Engineer: The target is a bacterial response regulator, from the family with a CheY-like receiver domain and a winged-helix DNA-binding domain.

Target sequence, possibly a single domain: MVGTIEIVMRKIAPSGSVSETVLVSLEGVDSQEATHSSDILTFPNLEIRINEQTVYNNNHPVPLTHHEFFTLLYLAQHPCRVLSKEQIYEAVWKENPEHCGAAVANVVYSLRRKIGDGYIETVIGSGYRFVGMGE

Starting antibody Fv, numbered sequentially along each chain: VH: EVQLVESGGGLVQPGGSLRLSCAASGFTFSSSYMSWVRQAPGKGLEWVSVITDDGTTSYADSVKGRFTISRHNSKNTLYLQMNSLRAEDTAVYYCARLAGDKDVWGQGTTVTVSS VL: DIVMTQSPSFLSASVGDRVTITCRASQGDNNNLAWYQQKPGKAPKLLIYAVSNLRSGVPSRFSGSGSGTEFTLTISSLQPEDFATYYCQQDDGSMRMTFGQGTKLEIK

The predicted pose of the binder on its target:
């Protein structure tokens, strides 16, 4: 069984030098669907353990609420894609997105307080994007 | 190299106004949430206001309606407009980025409201 | 708003002592609690965020724990440089923040 899927950000400096940062690493996808390696998303200083519904930041567990965890997970599963607050609300709250209000913004605020800036980027007027850098 | 530098403090009479500024450097200001926190002489820390990267604001009840937080992202500058000042607003005002491991505070600027 | 109450308000201890400071929230929270150290004339310095996460560069003698409404900061072996005032800080998940009233730690 082979299967590491990586999503990388490639930076090309004006000097011509290139660096790559792994944004998402998914390991061991198997037809058994319950294997342990597909349960973990790993980023710089951030680890999302899907089946445990736990997050580690700087190698320490970070207590997240239900909505915080699943918002982070939803964004991390669509790296570099801009997701509107309505899309996030529908995916995580499982309710009519017309009534989203400030719910998603409040959750993103709390996440940034708990894991730091730099993982979730606001795209003004459009929504949020997972960038996975930690900064 | 990360720095926050407050300015604009001073002596003002009750009912007066002041605008505080906070110059930021060494981090991506435009993507950061920024806060003001104050401390009266001999007292504890009191959160005043926060502004998100997209401009959403929140205020402590003690200042709501009198204070306005704002930001100018291209100048890397955070502001606090303080109107209708009262003696109880006398404090050191800190600019802060309250961001978990990336937390950073300025040195503070002193506001004194006195006749 | 959540009221944060620290105890004790004042604590005197000797170098080498184990010190515990408690912070109580008036209602349950989302575990978004931080601990700050402040020395006279200086800005606050973050020690711990998200209840138990030690900030990079903070000595390992500092630790945090708790959940719900009750949280603790522990210094396992007090050093002379730990003389300071300590604050807990929390937000309520709607971008409103609260500090505890502070605990002044004096070294005997």
């Amino acid at each position: 069984m082979v299967g590491t899927i990586e999503i990388v950000m490639r930076k090309i400096a004006p000097s011509g030098s290139v660096s790559e940062t792994v944004l998402v690493s998914l390991e061991g996808v198997d037809s058994q669907e319950a294997t342990h390696s597909s349960d973990i998303l790993t980023f710089p200083n951030l680890e999302i353990r899907i089946n445990e519904q736990t997050v580690y930041n700087n190698n320490h567990p970070v207590p997240l609420t239900h909505h915080e965890f699943f918002t982070l997970l939803y964004l991390a599963q669509h790296p570099c894609r801009v997701l509107s607050k309505e899309q996030i609300y529908e995916a995580v709250w499982k309710e009519n997105p017309e009534h989203c209000g400030a719910a998603v913004a409040n959750v993103v605020y709390s996440l940034r307080r708990k894991i730091g800036d730099g993982y979730i980027e606001t795209v003004i007027g459009s929504g949020y994007r997972f960038v996975g850098m930690g900064e | 190299e990360v720095q926050l530098v407050e300015s604009g403090g001073g002596l003002v009479q009750p009912g007066g106004s002041l605008r505080l500024s906070c110059a930021a450097s060494g981090f991506t200001f435009s993507s950061s949430y920024m806060s003001w926190v104050r401390q009266a002489p001999g007292k504890g820390l009191e959160w005043v206001s926060v502004i998100t990267d997209d401009g959403t604001t929140s205020y402590a009840d003690s200042v709501k309606g009198r204070f306005t937080i704002s930001r100018h992202n291209s100048k890397n500058t955070l502001y606090l407009q303080m109107n209708s000042l009262r003696a109880e607003d006398t404090a050191v005002y800190y600019c802060a980025r309250l961001a978990g491991d990336k937390d950073v505070w300025g040195q503070g600027t002193t506001v004194t409201v006195s006749s | 708003d959540i009221v944060m109450t620290q105890s004790p308000s004042f604590l005197s201890a000797s170098v080498g002592d184990r010190v515990t400071i408690t912070c109580r929230a008036s209602q349950g929270d989302n575990n978004n609690l931080a601990w700050y150290q402040q020395k006279p004339g200086k800005a606050p310095k973050l020690l711990i965020y998200a209840v138990s996460n030690l900030r990079s560069g903070v000595p390992s003698r500092f630790s945090g724990s708790g959940s719900g409404t009750e949280f603790t900061l522990t210094i396992s072996s007090l050093q002379p440089e730990d003389f300071a005032t300590y604050y807990c800080q929390q937000d309520d998940g709607s971008m409103r923040m609260t500090f505890g009233q502070g605990t002044k730690l004096e070294i005997k």

Analyst: Every structure and outcome here comes from prediction, not from an assay.

Engineer: Do VH Asp53Leu and VL Asn32Thr improve binding to the target?

Analyst: No, predicted binding is far worse. VH Asp53 in CDR-H2 forms a salt bridge with target Arg112 and a hydrogen bond to Thr122, while VL Asn32 in CDR-L1 rests against target Lys114. The candidate has no reliable pose. Leucine cannot make those polar bonds, but either mutation could be responsible.

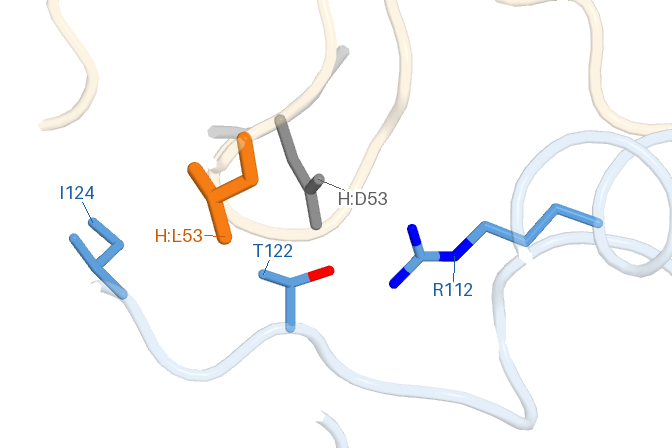
VH Asp53Leu near target Arg112, Thr122 and Ile124, with the old side chain gray, the new one orange and target residues blue. Only one of the repeated predictions is pictured each time, with dashes for its possible hydrogen bonds; the text goes by what most predictions agree on, which may be fewer bonds.

Engineer: Are VH Ser32Lys, VH Val50Lys and VL Asn30Glu likely to strengthen binding?

Analyst: No, they probably weaken it. VH Lys32 reaches target Asp117 and Glu135, and VH Lys50 hydrogen-bonds to target Tyr109, which the valine only grazes. VL Glu30 keeps the backbone bond to target Lys114, while VL Met97 loses Tyr109. The extra lysines may be unwelcome on an arginine-rich surface, though none of the mutations is tested alone.

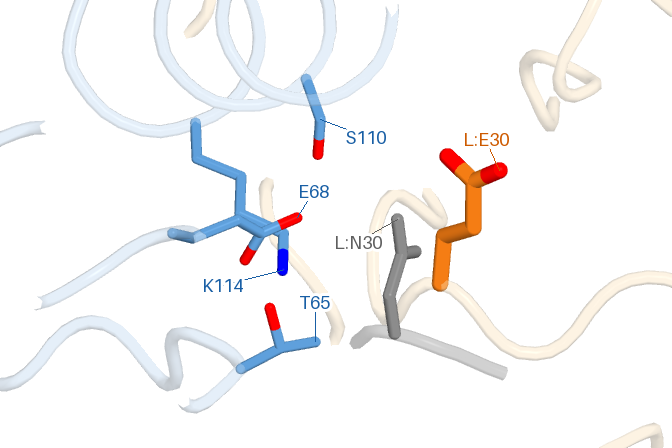
VL Asn30Glu with target Thr65, Glu68, Ser110 and Lys114.

Engineer: With VL Gln89Tyr, would the complex be more or less stable?

Analyst: Much less stable, by prediction. VL Gln89 in CDR-L3 hydrogen-bonds to target Arg113, and with tyrosine no convincing pose emerges. The rigid ring probably doesn't fit where the flexible amide does. The starting design remains the current lead.

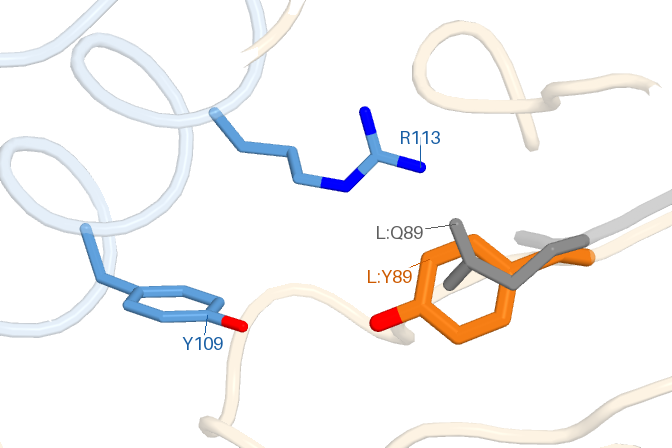
VL Gln89Tyr with target Tyr109 and Arg113.

Engineer: Do VH Tyr33Asp and VL Ser94His improve binding?

Analyst: Yes, the prediction improves, and this becomes the current lead. In CDR-H1, VH Asp33 keeps the contact with target Tyr109 and replaces tyrosine's hydrogen bond to Arg112 with a salt bridge. VL residue 94 only brushes target Asn106 before and after. VH Val50 and VL Asn32 also settle against target Tyr109 and Arg113, respectively. The charge pairing is a plausible cause, but it isn't isolated.

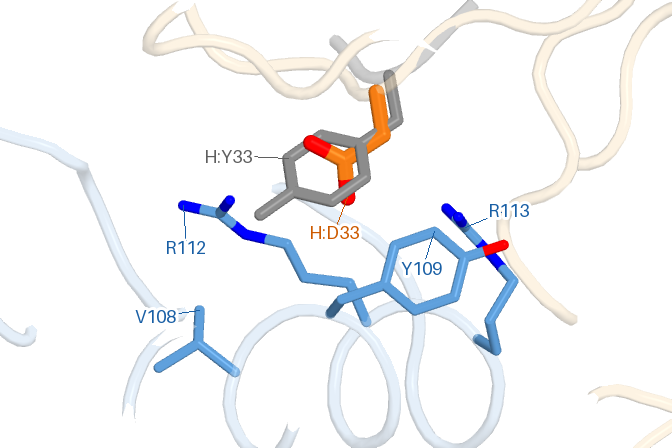
VH Tyr33Asp with target Val108, Tyr109, Arg112 and Arg113.

Engineer: Is VH Ala99Val likely to strengthen binding?

Analyst: Yes, likely, so it joins the current lead. This CDR-H3 alanine only skims target Arg112, Arg113, Gly116 and Asp117, whereas valine sits firmly against Asp117. Its extra methyl groups seem to fill spare room, although VL Asn32 loses its packing with target Arg113.

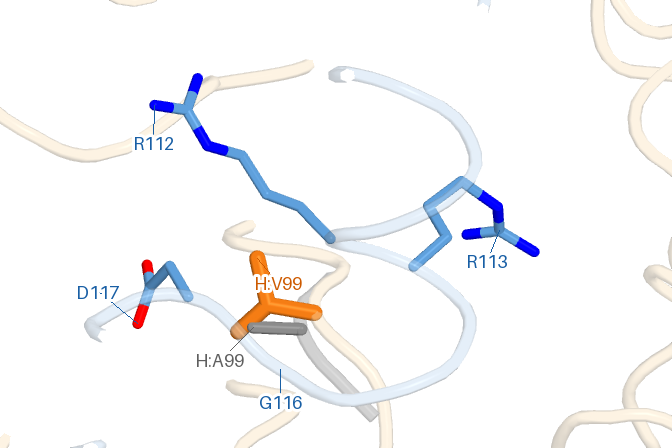
VH Ala99Val with target Arg112, Arg113, Gly116 and Asp117.

Engineer: Would VL Asn31Asp and VL Met97Gly make the complex more or less stable?

Analyst: More stable in the model, and both carry forward. VL residue 31 lies against target Pro63 either way. VL Met97, by now only grazing target Tyr109 and Arg113, becomes a glycine with no lasting contact, and VL Ala50 gains contact with target Lys114. These contacts don't clearly explain the gain.

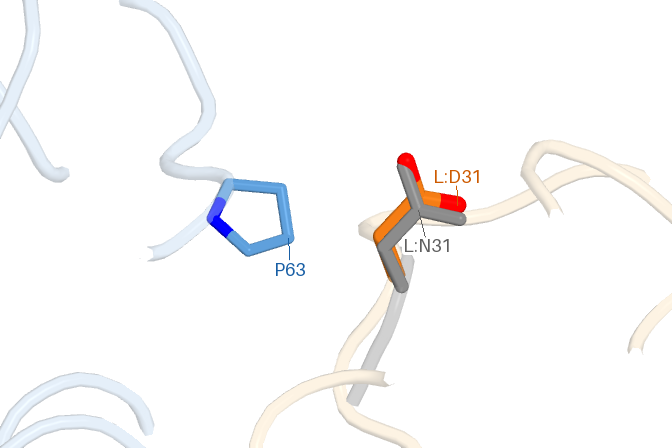
VL Asn31Asp with target Pro63.

Engineer: Do VH Val50Ile and VL Ala50Ser improve binding?

Analyst: No, predicted binding falls sharply. VH Ile50 still meets target Tyr109, but in CDR-L2, VL Ser50 loosens alanine's contact with target Lys114. VL Tyr49 also loses Lys114, and VL Asn53 loses its bond to the backbone of target Asn57. A hydroxyl may suit lysine's hydrocarbon stem poorly, or isoleucine may crowd its site.

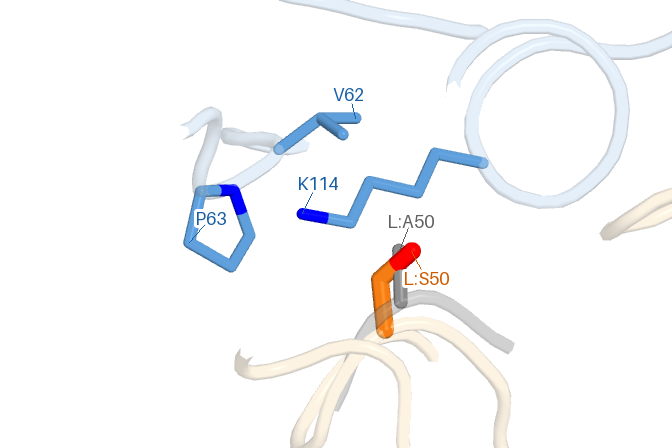
VL Ala50Ser with target Val62, Pro63 and Lys114.

Engineer: Is VL Tyr49Asp likely to strengthen binding?

Analyst: No, it probably weakens it greatly. This framework tyrosine hydrogen-bonds to target Asn57 and Asn58 and lies along Lys114. Aspartate does none of that and hardly reaches target Arg113. Despite new contacts elsewhere, VH Arg97 loses its salt bridge with target Asp117. The ring's reach appears to matter more here than a complementary charge.

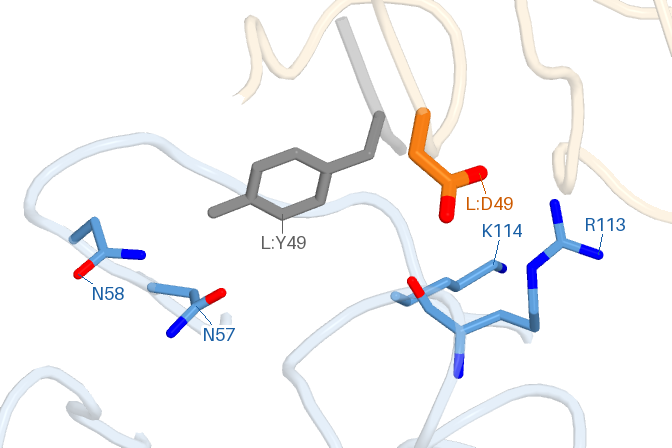
VL Tyr49Asp with target Asn57, Asn58, Arg113 and Lys114.

Engineer: With VL Ser52Val and VL Gly93Thr, is the complex more or less stable?

Analyst: It is predicted to be less stable. VL residue 52 stays at the fringe, near target Pro61. VL Thr93 gains a backbone hydrogen bond to target Asn106, which the glycine only brushes, and VH adds some packing. The contacts don't account for the decline.

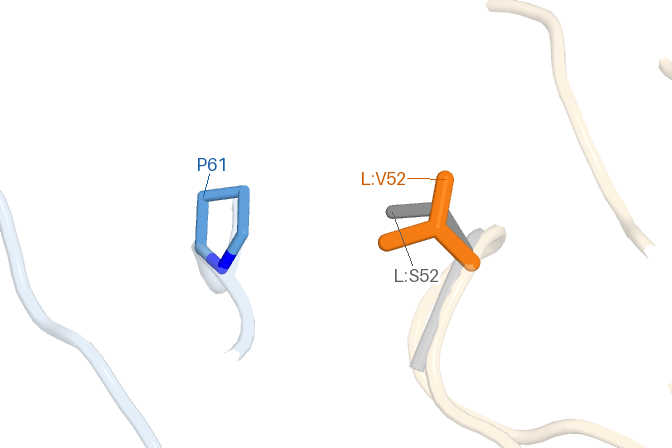
VL Ser52Val with target Pro61.

Engineer: Do VL Asn30Arg and VL Asn32Gln improve binding?

Analyst: No, modelled binding is far worse. VL Arg30 keeps the backbone bond to target Lys114 and trades packing on Thr65 for a salt bridge with Glu68. In the current lead, VL Asn32 hydrogen-bonds to target Ser110 and Arg113; glutamine keeps Ser110 but loses Arg113. Longer side chains may fit this loop poorly, even with a new salt bridge.

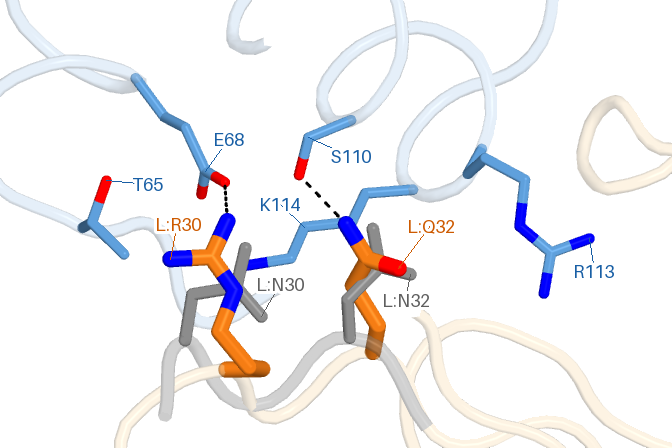
VL Asn30Arg and VL Asn32Gln with target Thr65, Glu68, Ser110, Arg113 and Lys114.

Engineer: Is VH Val50Phe likely to strengthen binding?

Analyst: No, it probably weakens it considerably. Phenylalanine contacts target Tyr109 as valine does, but VH Asp33 loses its hold on that ring. Candidates with lysine, isoleucine or phenylalanine here all fare worse, which suggests little room beyond valine, though only phenylalanine is tested alone.

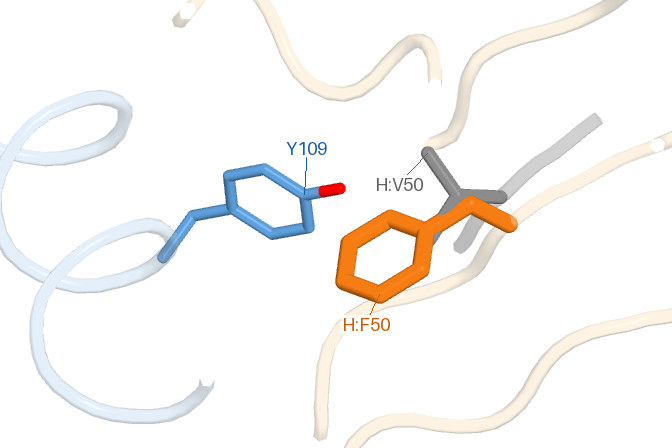
VH Val50Phe with target Tyr109.

Engineer: Would VH Asp33Trp and VH Lys102Arg make the complex more or less stable?

Analyst: Much less stable, according to the prediction. VH Trp33 covers target Val108, Tyr109 and Arg112 but gives up the Arg112 salt bridge, and VH Val50 loses Tyr109. VH Arg102 gains a salt bridge with target Glu135, which lysine scarcely touches. Together with the earlier tyrosine, this suggests VH position 33 prefers a small acid to a ring.

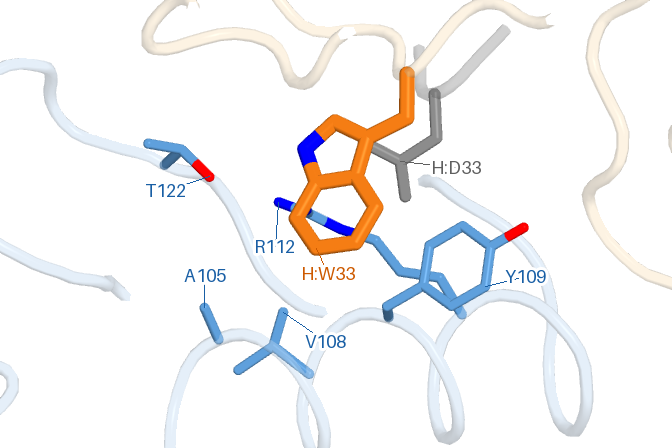
VH Asp33Trp with target Ala105, Val108, Tyr109, Arg112 and Thr122.

Engineer: Do VH Phe27Asn and VH Ser32Thr improve binding?

Analyst: No, the prediction is roughly neutral, so neither is kept. VH residue 27 has no steady target contact in either form, and threonine preserves serine's hydrogen bond to target Asp117, presumably through the shared hydroxyl. VL Asn53 loses its bond to target Asn57 here too, so that loss alone is unlikely to explain earlier drops.

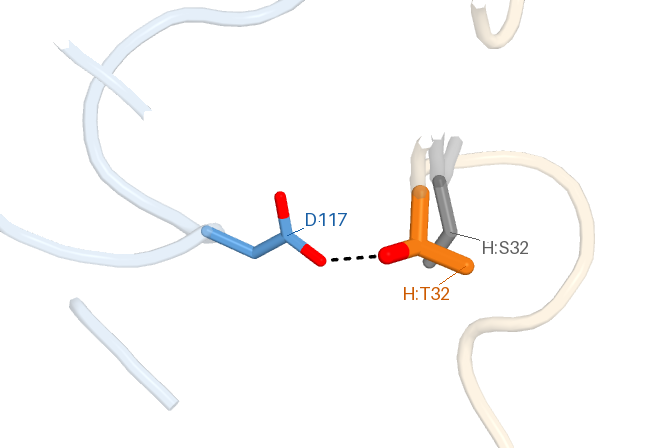
VH Ser32Thr with target Asp117.

Engineer: Are VH Asp101Arg and VL Asp91Glu likely to strengthen binding?

Analyst: No, they are probably neutral, and the current lead stays. VH Arg101 hydrogen-bonds to target Asn57, where aspartate only grazes Asn58. VL Glu91 keeps its packing on target Tyr109 and Arg113 and adds a bond to Ser110. However, VL Tyr49 and VL Asn53 lose bonds to target Asn58 and Asn57, so gains and losses may cancel.

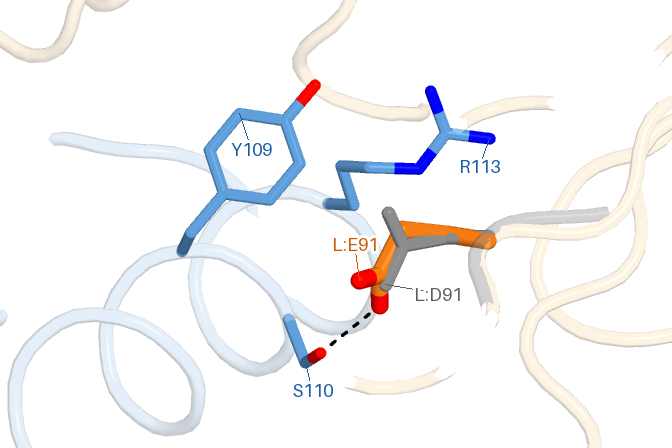
VL Asp91Glu with target Tyr109, Ser110 and Arg113.

Engineer: With VH Thr52Val, VH Leu98His and VL Asp91Phe, is the complex more or less stable?

Analyst: More stable in the model, making this the current lead. VH Val52 packs against target Tyr109, which threonine hardly touches. VH His98 makes a backbone hydrogen bond to target Arg113, which leucine only skims. VL Phe91 gives up Tyr109 but stays against Arg113, a pairing that can suit an aromatic ring. VH Asp33 gains a salt bridge with Arg113, while a few contacts elsewhere disappear. Better enclosure of that arginine may explain the gain, but no single mutation can take the credit.

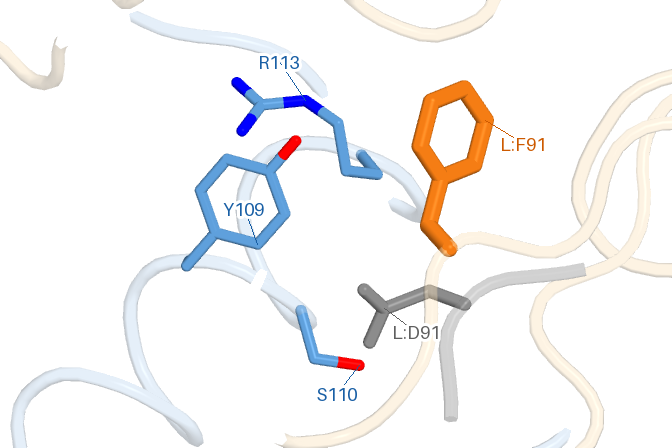
VL Asp91Phe with target Tyr109, Ser110 and Arg113.

Engineer: Which design is best overall?

Analyst: That one, with a confidently modelled interface and far better predicted binding than the start. It carries VH Tyr33Asp, Thr52Val, Leu98His and Ala99Val, plus VL Asn31Asp, Asp91Phe, Ser94His and Met97Gly.

Its sequence is: VH: EVQLVESGGGLVQPGGSLRLSCAASGFTFSSSDMSWVRQAPGKGLEWVSVIVDDGTTSYADSVKGRFTISRHNSKNTLYLQMNSLRAEDTAVYYCARHVGDKDVWGQGTTVTVSS VL: DIVMTQSPSFLSASVGDRVTITCRASQGDNDNLAWYQQKPGKAPKLLIYAVSNLRSGVPSRFSGSGSGTEFTLTISSLQPEDFATYYCQQFDGHMRGTFGQGTKLEIK

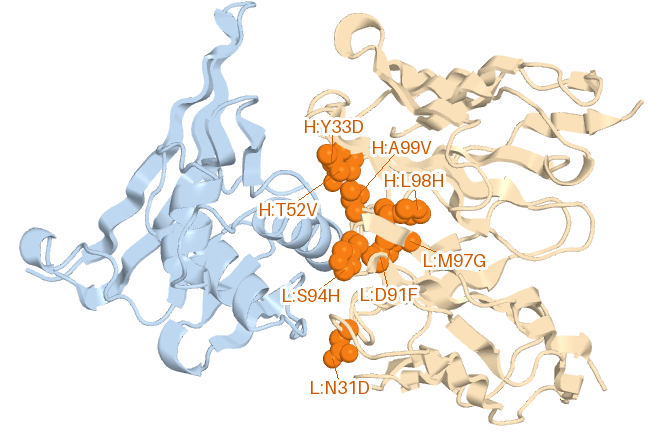
The final complex, with the target pale blue, the binder pale orange and side chains that differ from the start as orange spheres.

Engineer: What does this target want from a binder?

Analyst: The predictions favor a close fit around the target helix bearing Tyr109, Arg112, Arg113 and Lys114. Acids at VH 53 and 33 pair with Arg112 and Arg113, respectively, and VL Phe91 lies against Arg113. Compact valines at VH 50 and 52 meet Tyr109, along with VL Met95.

Target Asp117 takes a salt bridge from VH Arg97, a hydroxyl at VH 32 and packing from VH Val99. Target Ser110 and Lys114 suit the short amides of VL Asn30 and Asn32. VL Ala50 adds nonpolar contact with Lys114, and VL Tyr49 spans from there to target Asn57 and Asn58.

The predictions argue against bulky rings at VH 50 or VL 89 and against replacing VL Tyr49 with a short acid. Less certainly, since the mutations come in groups, they disfavor removing the acids at VH 33 and 53 or lengthening the VL asparagines at 30 and 32. A new salt bridge at the edge doesn't appear to repay a disturbed fit at the center.